How does an antibody grip a surface where exposed aromatic rings and small alanines and glycines lie among acidic and basic side chains? Covering the nonpolar parts can be favorable, but burying a charge without a partner is costly. This site on a DNA primase from Alphaproteobacteria poses that problem for an antibody Fv.

Target sequence: MTQSCASTLTRSLLGPDIFGAVNAAALPRLETLCRTWAPGGVTRGAEYLALNPTRNDRSIGSFCVNLRTGRWADFATGDAGGDPIALYAYLHGLKQIDAARRLALELGVAT

Starting design: VH: QVQLVQSGAEVKKPGSSVKVSCKASGGTFYRYKISWVRQAPGQGLEYLGWIFNLNDRTKYNEKFKGRVTITADKSTSTAYMELSSLRSEDTAVYYCARLEYDMDDTDWRNAYWGQGTMVTVSS VL: DVVMTQSPLSLPVTLGQPASISCRSSQSLVRRDGISGLYWFQQRPGQSPRRLIYKASDRDSGVPDRFSGSGSGTDFTLKISRVEAEDVGVYYCMQNRRNPYTFGQGTKLEIK

This is the structural model for those sequences.
Amino acid sequence: MTQSCASTLTRSLLGPDIFGAVNAAALPRLETLCRTWAPGGVTRGAEYLALNPTRNDRSIGSFCVNLRTGRWADFATGDAGGDPIALYAYLHGLKQIDAARRLALELGVAT
Amino acid sequence: QVQLVQSGAEVKKPGSSVKVSCKASGGTFYRYKISWVRQAPGQGLEYLGWIFNLNDRTKYNEKFKGRVTITADKSTSTAYMELSSLRSEDTAVYYCARLEYDMDDTDWRNAYWGQGTMVTVSS
Amino acid sequence: DVVMTQSPLSLPVTLGQPASISCRSSQSLVRRDGISGLYWFQQRPGQSPRRLIYKASDRDSGVPDRFSGSGSGTDFTLKISRVEAEDVGVYYCMQNRRNPYTFGQGTKLEIK
């Protein structure tokens, strides 16, 4: 897709840059963020394992966040996502754009 | 390469129980689930439940609640499915499958399947 | 339980011709990340099932590229671009979005 198309350029400027910036800012702080969002977990290598706060979870092992990549999954429910914005949206029941906006404020990323 | 070998065929009387084993050899998995599926003669596939290795969490198809117990012995790399209070309608081939979760793909990797265990319930 | 409905249930196909199998779910299979939790399996006569497609459209390793999956939400399709003799068997869709996981009735593909 070339940048010469006005419609295509407009979409590129509004969408990916904001999401990319927020996800990039979140990654270095992800363990701290996860311990705030899903407290009481354990870090094992590059992974944070915790009780999933979106459900009545009683055993650590199924909910996992990779702290280097921001990928996450709940192996019991099949829920998963590819980045910290998706994780925040999941944990707070938000749409991706609303999660991105809130996380940007929390991290001090210009919106 | 992982290979799953199930226990041999069984003939059971109504009202008894059967315990089918599923032993893995080769390969090493950090986190996996073992699923159990059955297929009555000439019929489709029916899911029984699964066990997740890291916390021994199980999920069962409610159709079988109270009759199905799924367990695992990590020291022998063997999973078990026990079905109690057998009826003729439980006659089926029982399959195990072992899947490893891929965090990059956000889904389970292609399963390794056991060869199947025929369980026949007859009076 | 999520009900999975396949059509057709019997699919005779001439060698080298395309085949198409439909699967409809009674509930949306969309995960929170937008991916649909739907698999396609092949079961050749006398064999254990084999997964062909996961996440509705992703091909498993070793599956020929003549197999393709499409669809999202509740309506899904498995296509075979050119049927070969080795494709004979029964094809099942399965959802893994909600416990218990459930299968469609199966579609028997045979060469006419």

Residues are numbered sequentially along each chain, not by an antibody convention. All structures and outcomes here are computed, and none is an experimental measurement.

Problem: Heavy-chain Trp50, in CDR-H2, rests against target Ala76. What does tyrosine in place of Trp50 do?

Solution: The mutant is a poorer predicted binder, so the starting design remains the running best. No reliable pose emerges, but the smaller ring may cover Ala76 less well.

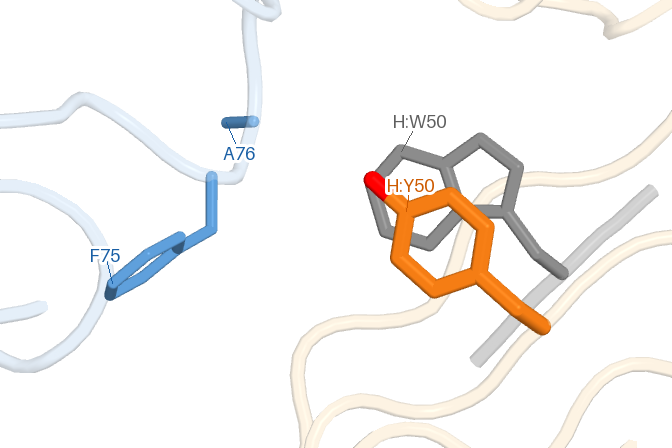
Tyrosine in place of heavy-chain Trp50 near target Phe75 and Ala76, with the old side chain gray, the new one orange and target residues blue. In every panel, a dashed line is a polar contact in that particular model; the text follows the consensus of the predictions, so the two can differ.

Problem: Heavy-chain Arg31, in CDR-H1, forms a salt bridge with target Glu47 and touches Phe75. How does phenylalanine in place of Arg31 fare?

Solution: It gives a far poorer predicted binder and is dropped. Its pose is uncertain, though phenylalanine has no polar group to offer Glu47, a likely cost.

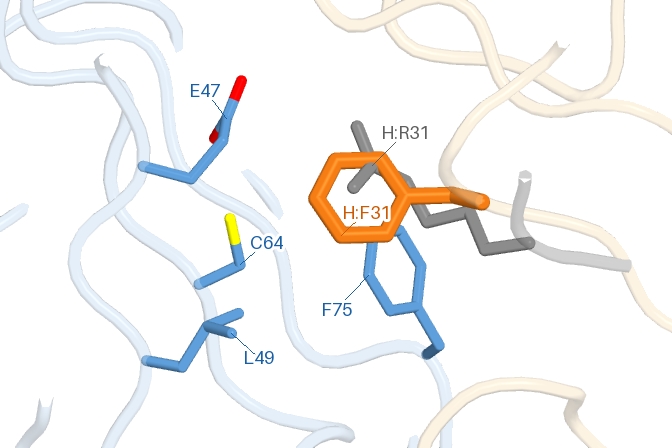
Phenylalanine in place of heavy-chain Arg31, near target Glu47 and Phe75.

Problem: Light-chain Arg32, in CDR-L1, lies against target Tyr90. What follows from phenylalanine in place of Arg32?

Solution: This mutant is a far better predicted binder and becomes the running best. The ring contacts target Trp72, Ala89 and Tyr90, a largely nonpolar patch that probably suits an aromatic group better than a charged one.

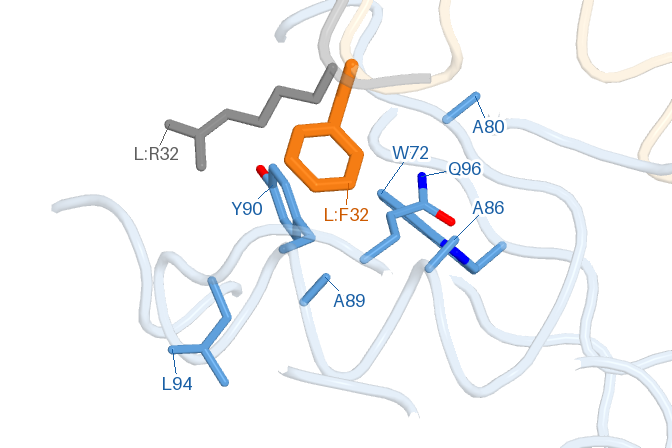
Phenylalanine in place of light-chain Arg32, near target Trp72, Ala89 and Tyr90.

Problem: Neighboring light-chain Arg31 only grazes target Gly78 and Ala80. What happens with serine in place of Arg31?

Solution: The result is a far poorer predicted binder, and arginine stays. Serine grazes the same residues, and light-chain Phe32 even gains a backbone-to-backbone hydrogen bond with target Ala80. The contacts do not explain the loss.

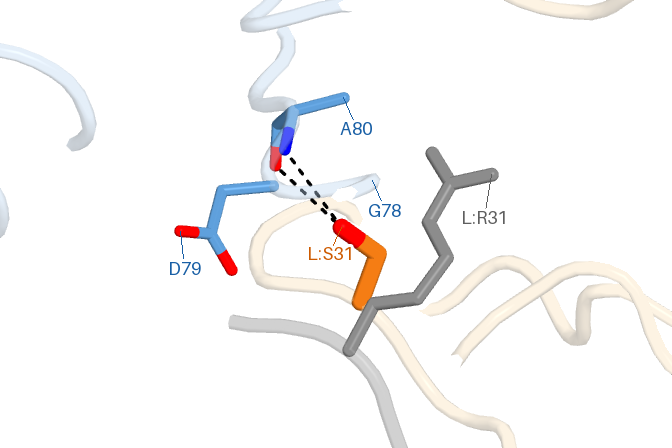
Serine in place of light-chain Arg31, near target Gly78, Asp79 and Ala80.

Problem: What about leucine in place of light-chain Arg31, where arginine skims target Gly78 and Ala80?

Solution: Leucine also makes a far poorer predicted binder and is set aside. It settles against Ala80, but contacts disappear between heavy-chain Tyr101 and target Ala73, heavy-chain Met103 and target Phe75, and light-chain Phe32 and target Ala89. Serine and leucine both remove a positive charge, which may matter near target Asp79.

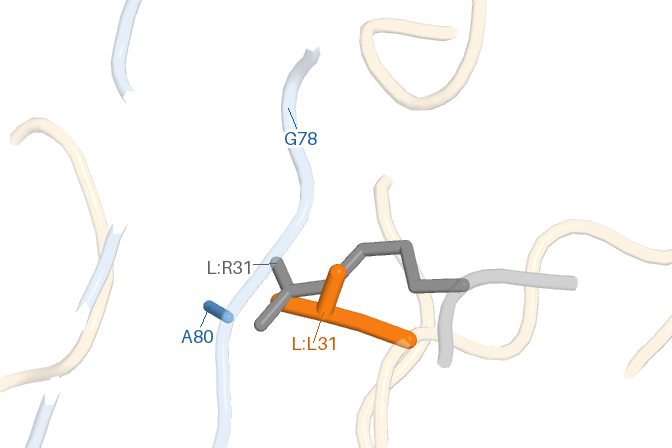
Leucine in place of light-chain Arg31, near target Gly78 and Ala80.

Problem: Heavy-chain Tyr101, in CDR-H3, presses on target Ala73 and Phe75. What is the effect of proline in place of Tyr101?

Solution: The mutant is a far poorer predicted binder, so tyrosine is kept. There is no dependable pose to inspect. Proline removes the aromatic ring and constrains the backbone, and either change could be responsible.

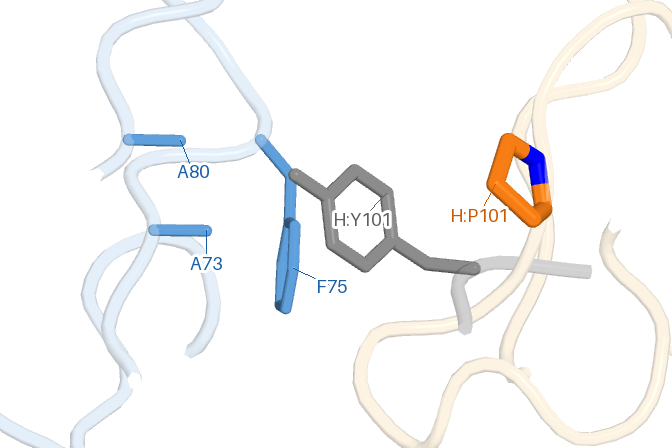
Proline in place of heavy-chain Tyr101, overlaid on the earlier pose near target Ala73 and Phe75.

Problem: Heavy-chain Trp50 contacts target Ala76. How does glutamate in place of Trp50 compare?

Solution: A poorer predicted binder results, and tryptophan stays. Glutamate makes no lasting target contact. Heavy-chain Lys59 gains a hydrogen bond to the backbone of target Ala76, while light-chain Asn99 loses one. Together with the tyrosine mutant, this suggests a preference for a large nonpolar ring.

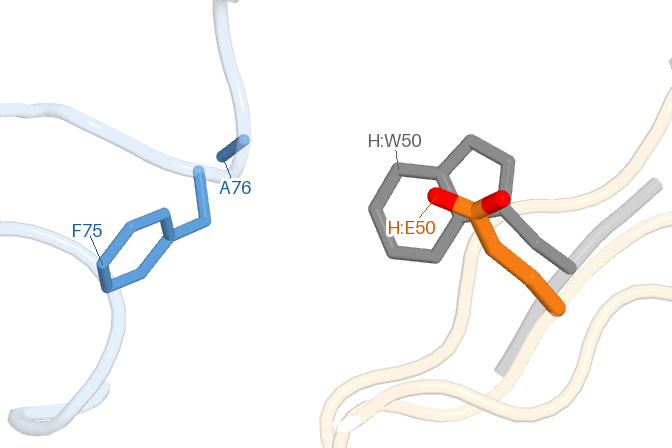
Glutamate in place of heavy-chain Trp50, near target Phe75 and Ala76.

Problem: Heavy-chain Arg31 pairs with target Glu47 and leans on Phe75. What does tyrosine in place of Arg31 do?

Solution: It yields a better predicted binder, joining light-chain Phe32 in the running best. Tyrosine hydrogen-bonds to target Glu47 and lies against Glu47, Leu49 and Phe75. Elsewhere in the heavy chain, Lys33 gains a hydrogen bond to the backbone of target Phe75, Leu54 meets target Gly61, and Met103 meets target Glu47. Given the phenylalanine result, the hydroxyl probably lets a ring sit here while still giving the acid a partner.

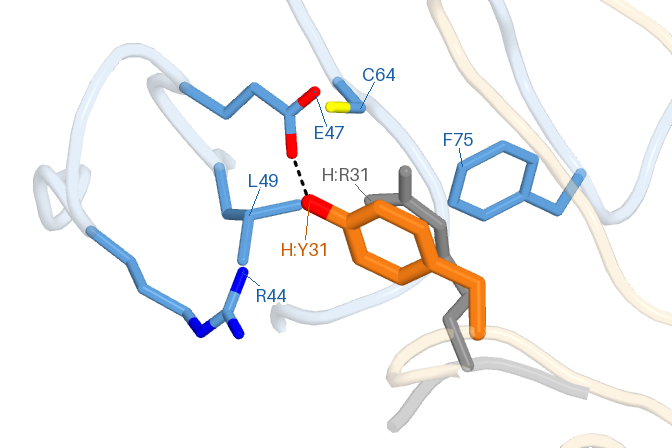
Tyrosine in place of heavy-chain Arg31, near target Glu47, Leu49 and Phe75.

Problem: In this running best, light-chain Arg31 rests on target Ala80. How does serine in place of Arg31 fare now?

Solution: Again it is a far poorer predicted binder and is not kept. The pose is too uncertain to show why, but the result fits a need for arginine's charge or reach.

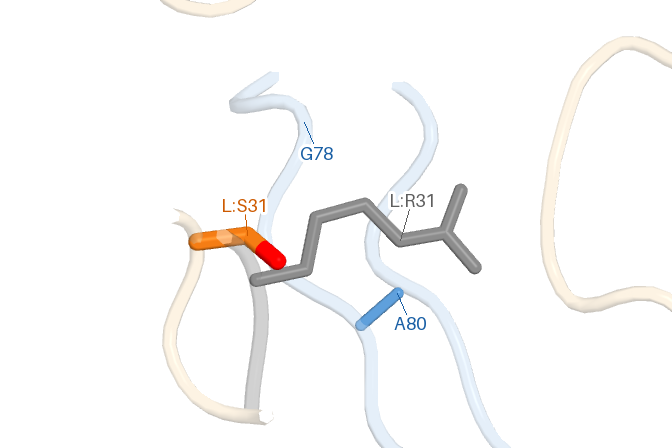
Serine in place of light-chain Arg31, near target Gly78 and Ala80.

Problem: Heavy-chain Asp102, in CDR-H3, has no consistent contact with the target. What comes of methionine in place of Asp102?

Solution: The mutant is a far poorer predicted binder, so aspartate remains. No trustworthy pose is available, and direct contacts offer no explanation. Aspartate might help shape the loop between heavy-chain Tyr101 and Met103.

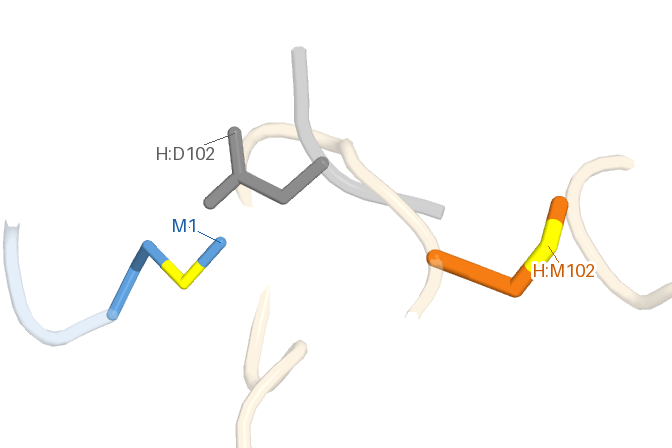
Methionine in place of heavy-chain Asp102, overlaid on the earlier pose with target Met1.

Problem: Heavy-chain Phe52, in CDR-H2, touches target Gly61 and Phe75. What happens with methionine in place of Phe52?

Solution: This substitution produces a far poorer predicted binder and is discarded. Its placement is unresolved, but a flexible chain may be a poor substitute for a flat ring against Phe75, even though both are nonpolar.

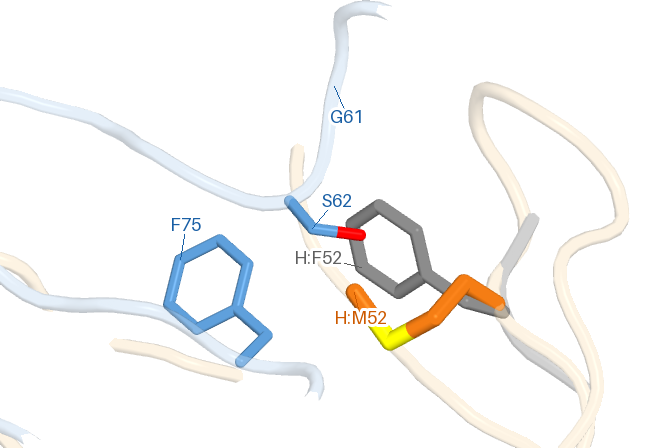
Methionine in place of heavy-chain Phe52, near target Gly61, Ser62 and Phe75.

Problem: Heavy-chain Thr106, in CDR-H3, now sits against target Arg71. What does leucine in place of Thr106 change?

Solution: The mutant is a better predicted binder and becomes the running best. Leucine keeps the Arg71 contact and adds target Ala80 and Gly81, so its larger nonpolar side chain probably covers these small residues more fully. Heavy-chain Met103 also reaches target Ala73, and light-chain Phe32 reaches target Ala86 and Ala89. In exchange, heavy-chain Tyr31 leaves target Leu49, heavy-chain Phe52 leaves target Gly61, and heavy-chain Lys33 loses its hydrogen bond.

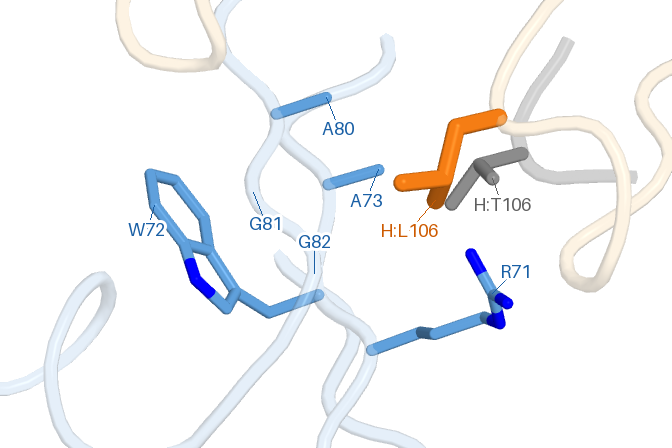
Leucine in place of heavy-chain Thr106, near target Arg71, Ala80 and Gly81.

Problem: Heavy-chain Trp108, in CDR-H3, abuts target Phe75. How does phenylalanine in place of Trp108 perform?

Solution: It makes a far poorer predicted binder, and tryptophan is retained. The smaller ring holds no steady contact with the target, presumably because it falls short of Phe75.

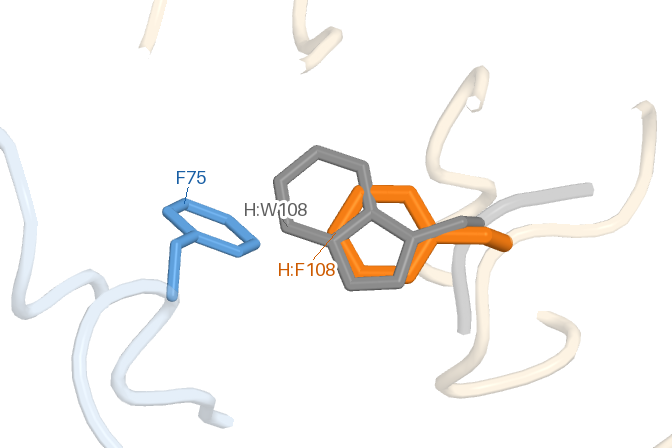
Phenylalanine in place of heavy-chain Trp108, near target Phe75.

Problem: Heavy-chain Tyr31 hydrogen-bonds to target Glu47 and contacts Glu47, Cys64 and Phe75. What follows from histidine in place of Tyr31?

Solution: The result is a poorer predicted binder, so tyrosine stays. Histidine preserves the hydrogen bond and the Phe75 contact but loses the packing against Glu47 and Cys64. The position appears to reward ring size as well as a polar group.

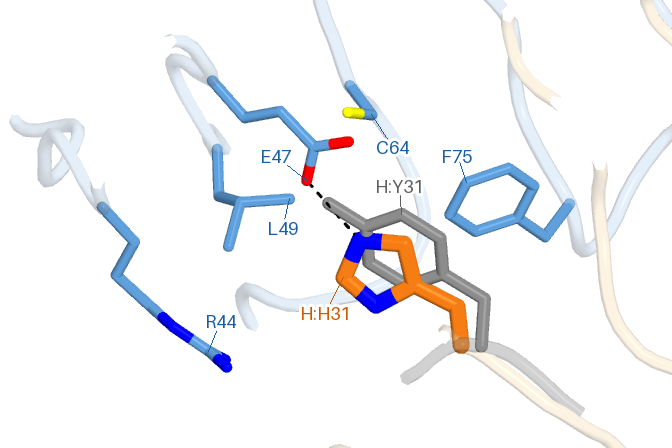
Histidine in place of heavy-chain Tyr31, near target Glu47, Cys64 and Phe75.

Problem: Heavy-chain Met103, in CDR-H3, lies among target Cys64, Trp72, Ala73 and Phe75. What is the effect of glutamine in place of Met103?

Solution: This mutant is a far poorer predicted binder, leaving the running best unchanged. It has no reliable pose. Glutamine is similar in length, but its amide is probably costly to bury among these nonpolar groups.

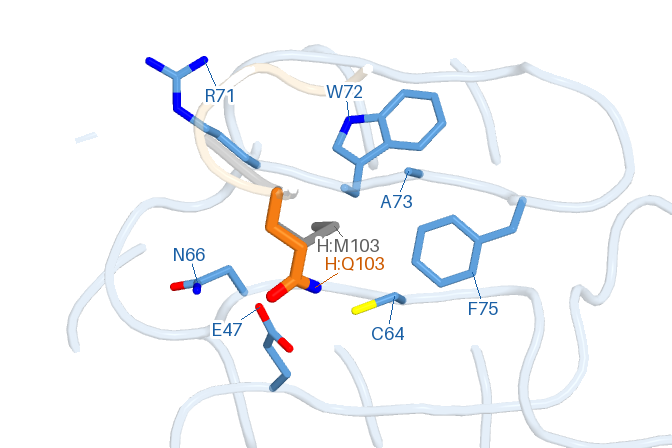
Glutamine in place of heavy-chain Met103, overlaid on the earlier pose near target Cys64, Trp72, Ala73 and Phe75.

The best design overall carries phenylalanine in place of light-chain Arg32, tyrosine in place of heavy-chain Arg31 and leucine in place of heavy-chain Thr106. It is a far better predicted binder than the starting design, and its interface is modelled with confidence.

Final design: VH: QVQLVQSGAEVKKPGSSVKVSCKASGGTFYYYKISWVRQAPGQGLEYLGWIFNLNDRTKYNEKFKGRVTITADKSTSTAYMELSSLRSEDTAVYYCARLEYDMDDLDWRNAYWGQGTMVTVSS VL: DVVMTQSPLSLPVTLGQPASISCRSSQSLVRFDGISGLYWFQQRPGQSPRRLIYKASDRDSGVPDRFSGSGSGTDFTLKISRVEAEDVGVYYCMQNRRNPYTFGQGTKLEIK

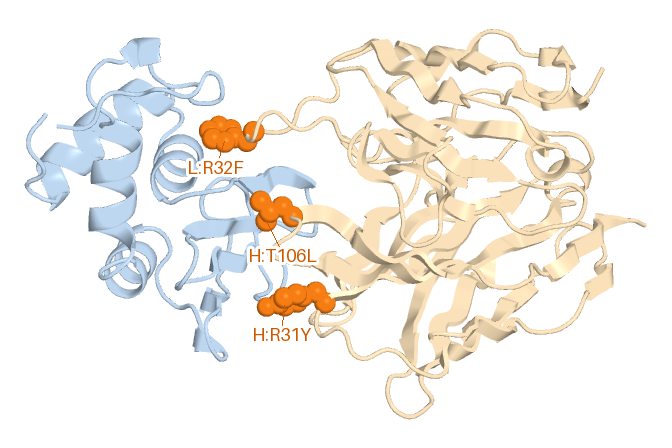
The whole final complex, with the target pale blue, the binder pale orange and the side chains that differ from the start as orange spheres.

The predictions favor a binder that surrounds target Phe75 and its neighbors with aromatic and nonpolar side chains: heavy-chain Trp50, Phe52, Tyr101, Met103 and Trp108. At heavy-chain position 31 they favor tyrosine, which offers both a broad ring and a hydrogen bond to target Glu47. They also favor an aromatic ring at light-chain position 32, against target Trp72 and Tyr90, and leucine at heavy-chain position 106, over target Ala80 and Gly81. Polar links, untested by substitution, complete the modelled interface, including heavy-chain Asn55 to target Ser62 and light-chain Arg97 to target Asp79.

The predictions disfavor shrinking or removing the rings around target Phe75, putting an amide at heavy-chain position 103, and facing target Glu47 with a ring that has no polar group. They also favor keeping light-chain Arg31 and heavy-chain Asp102, which shows that a residue with little direct contact is not necessarily free to change.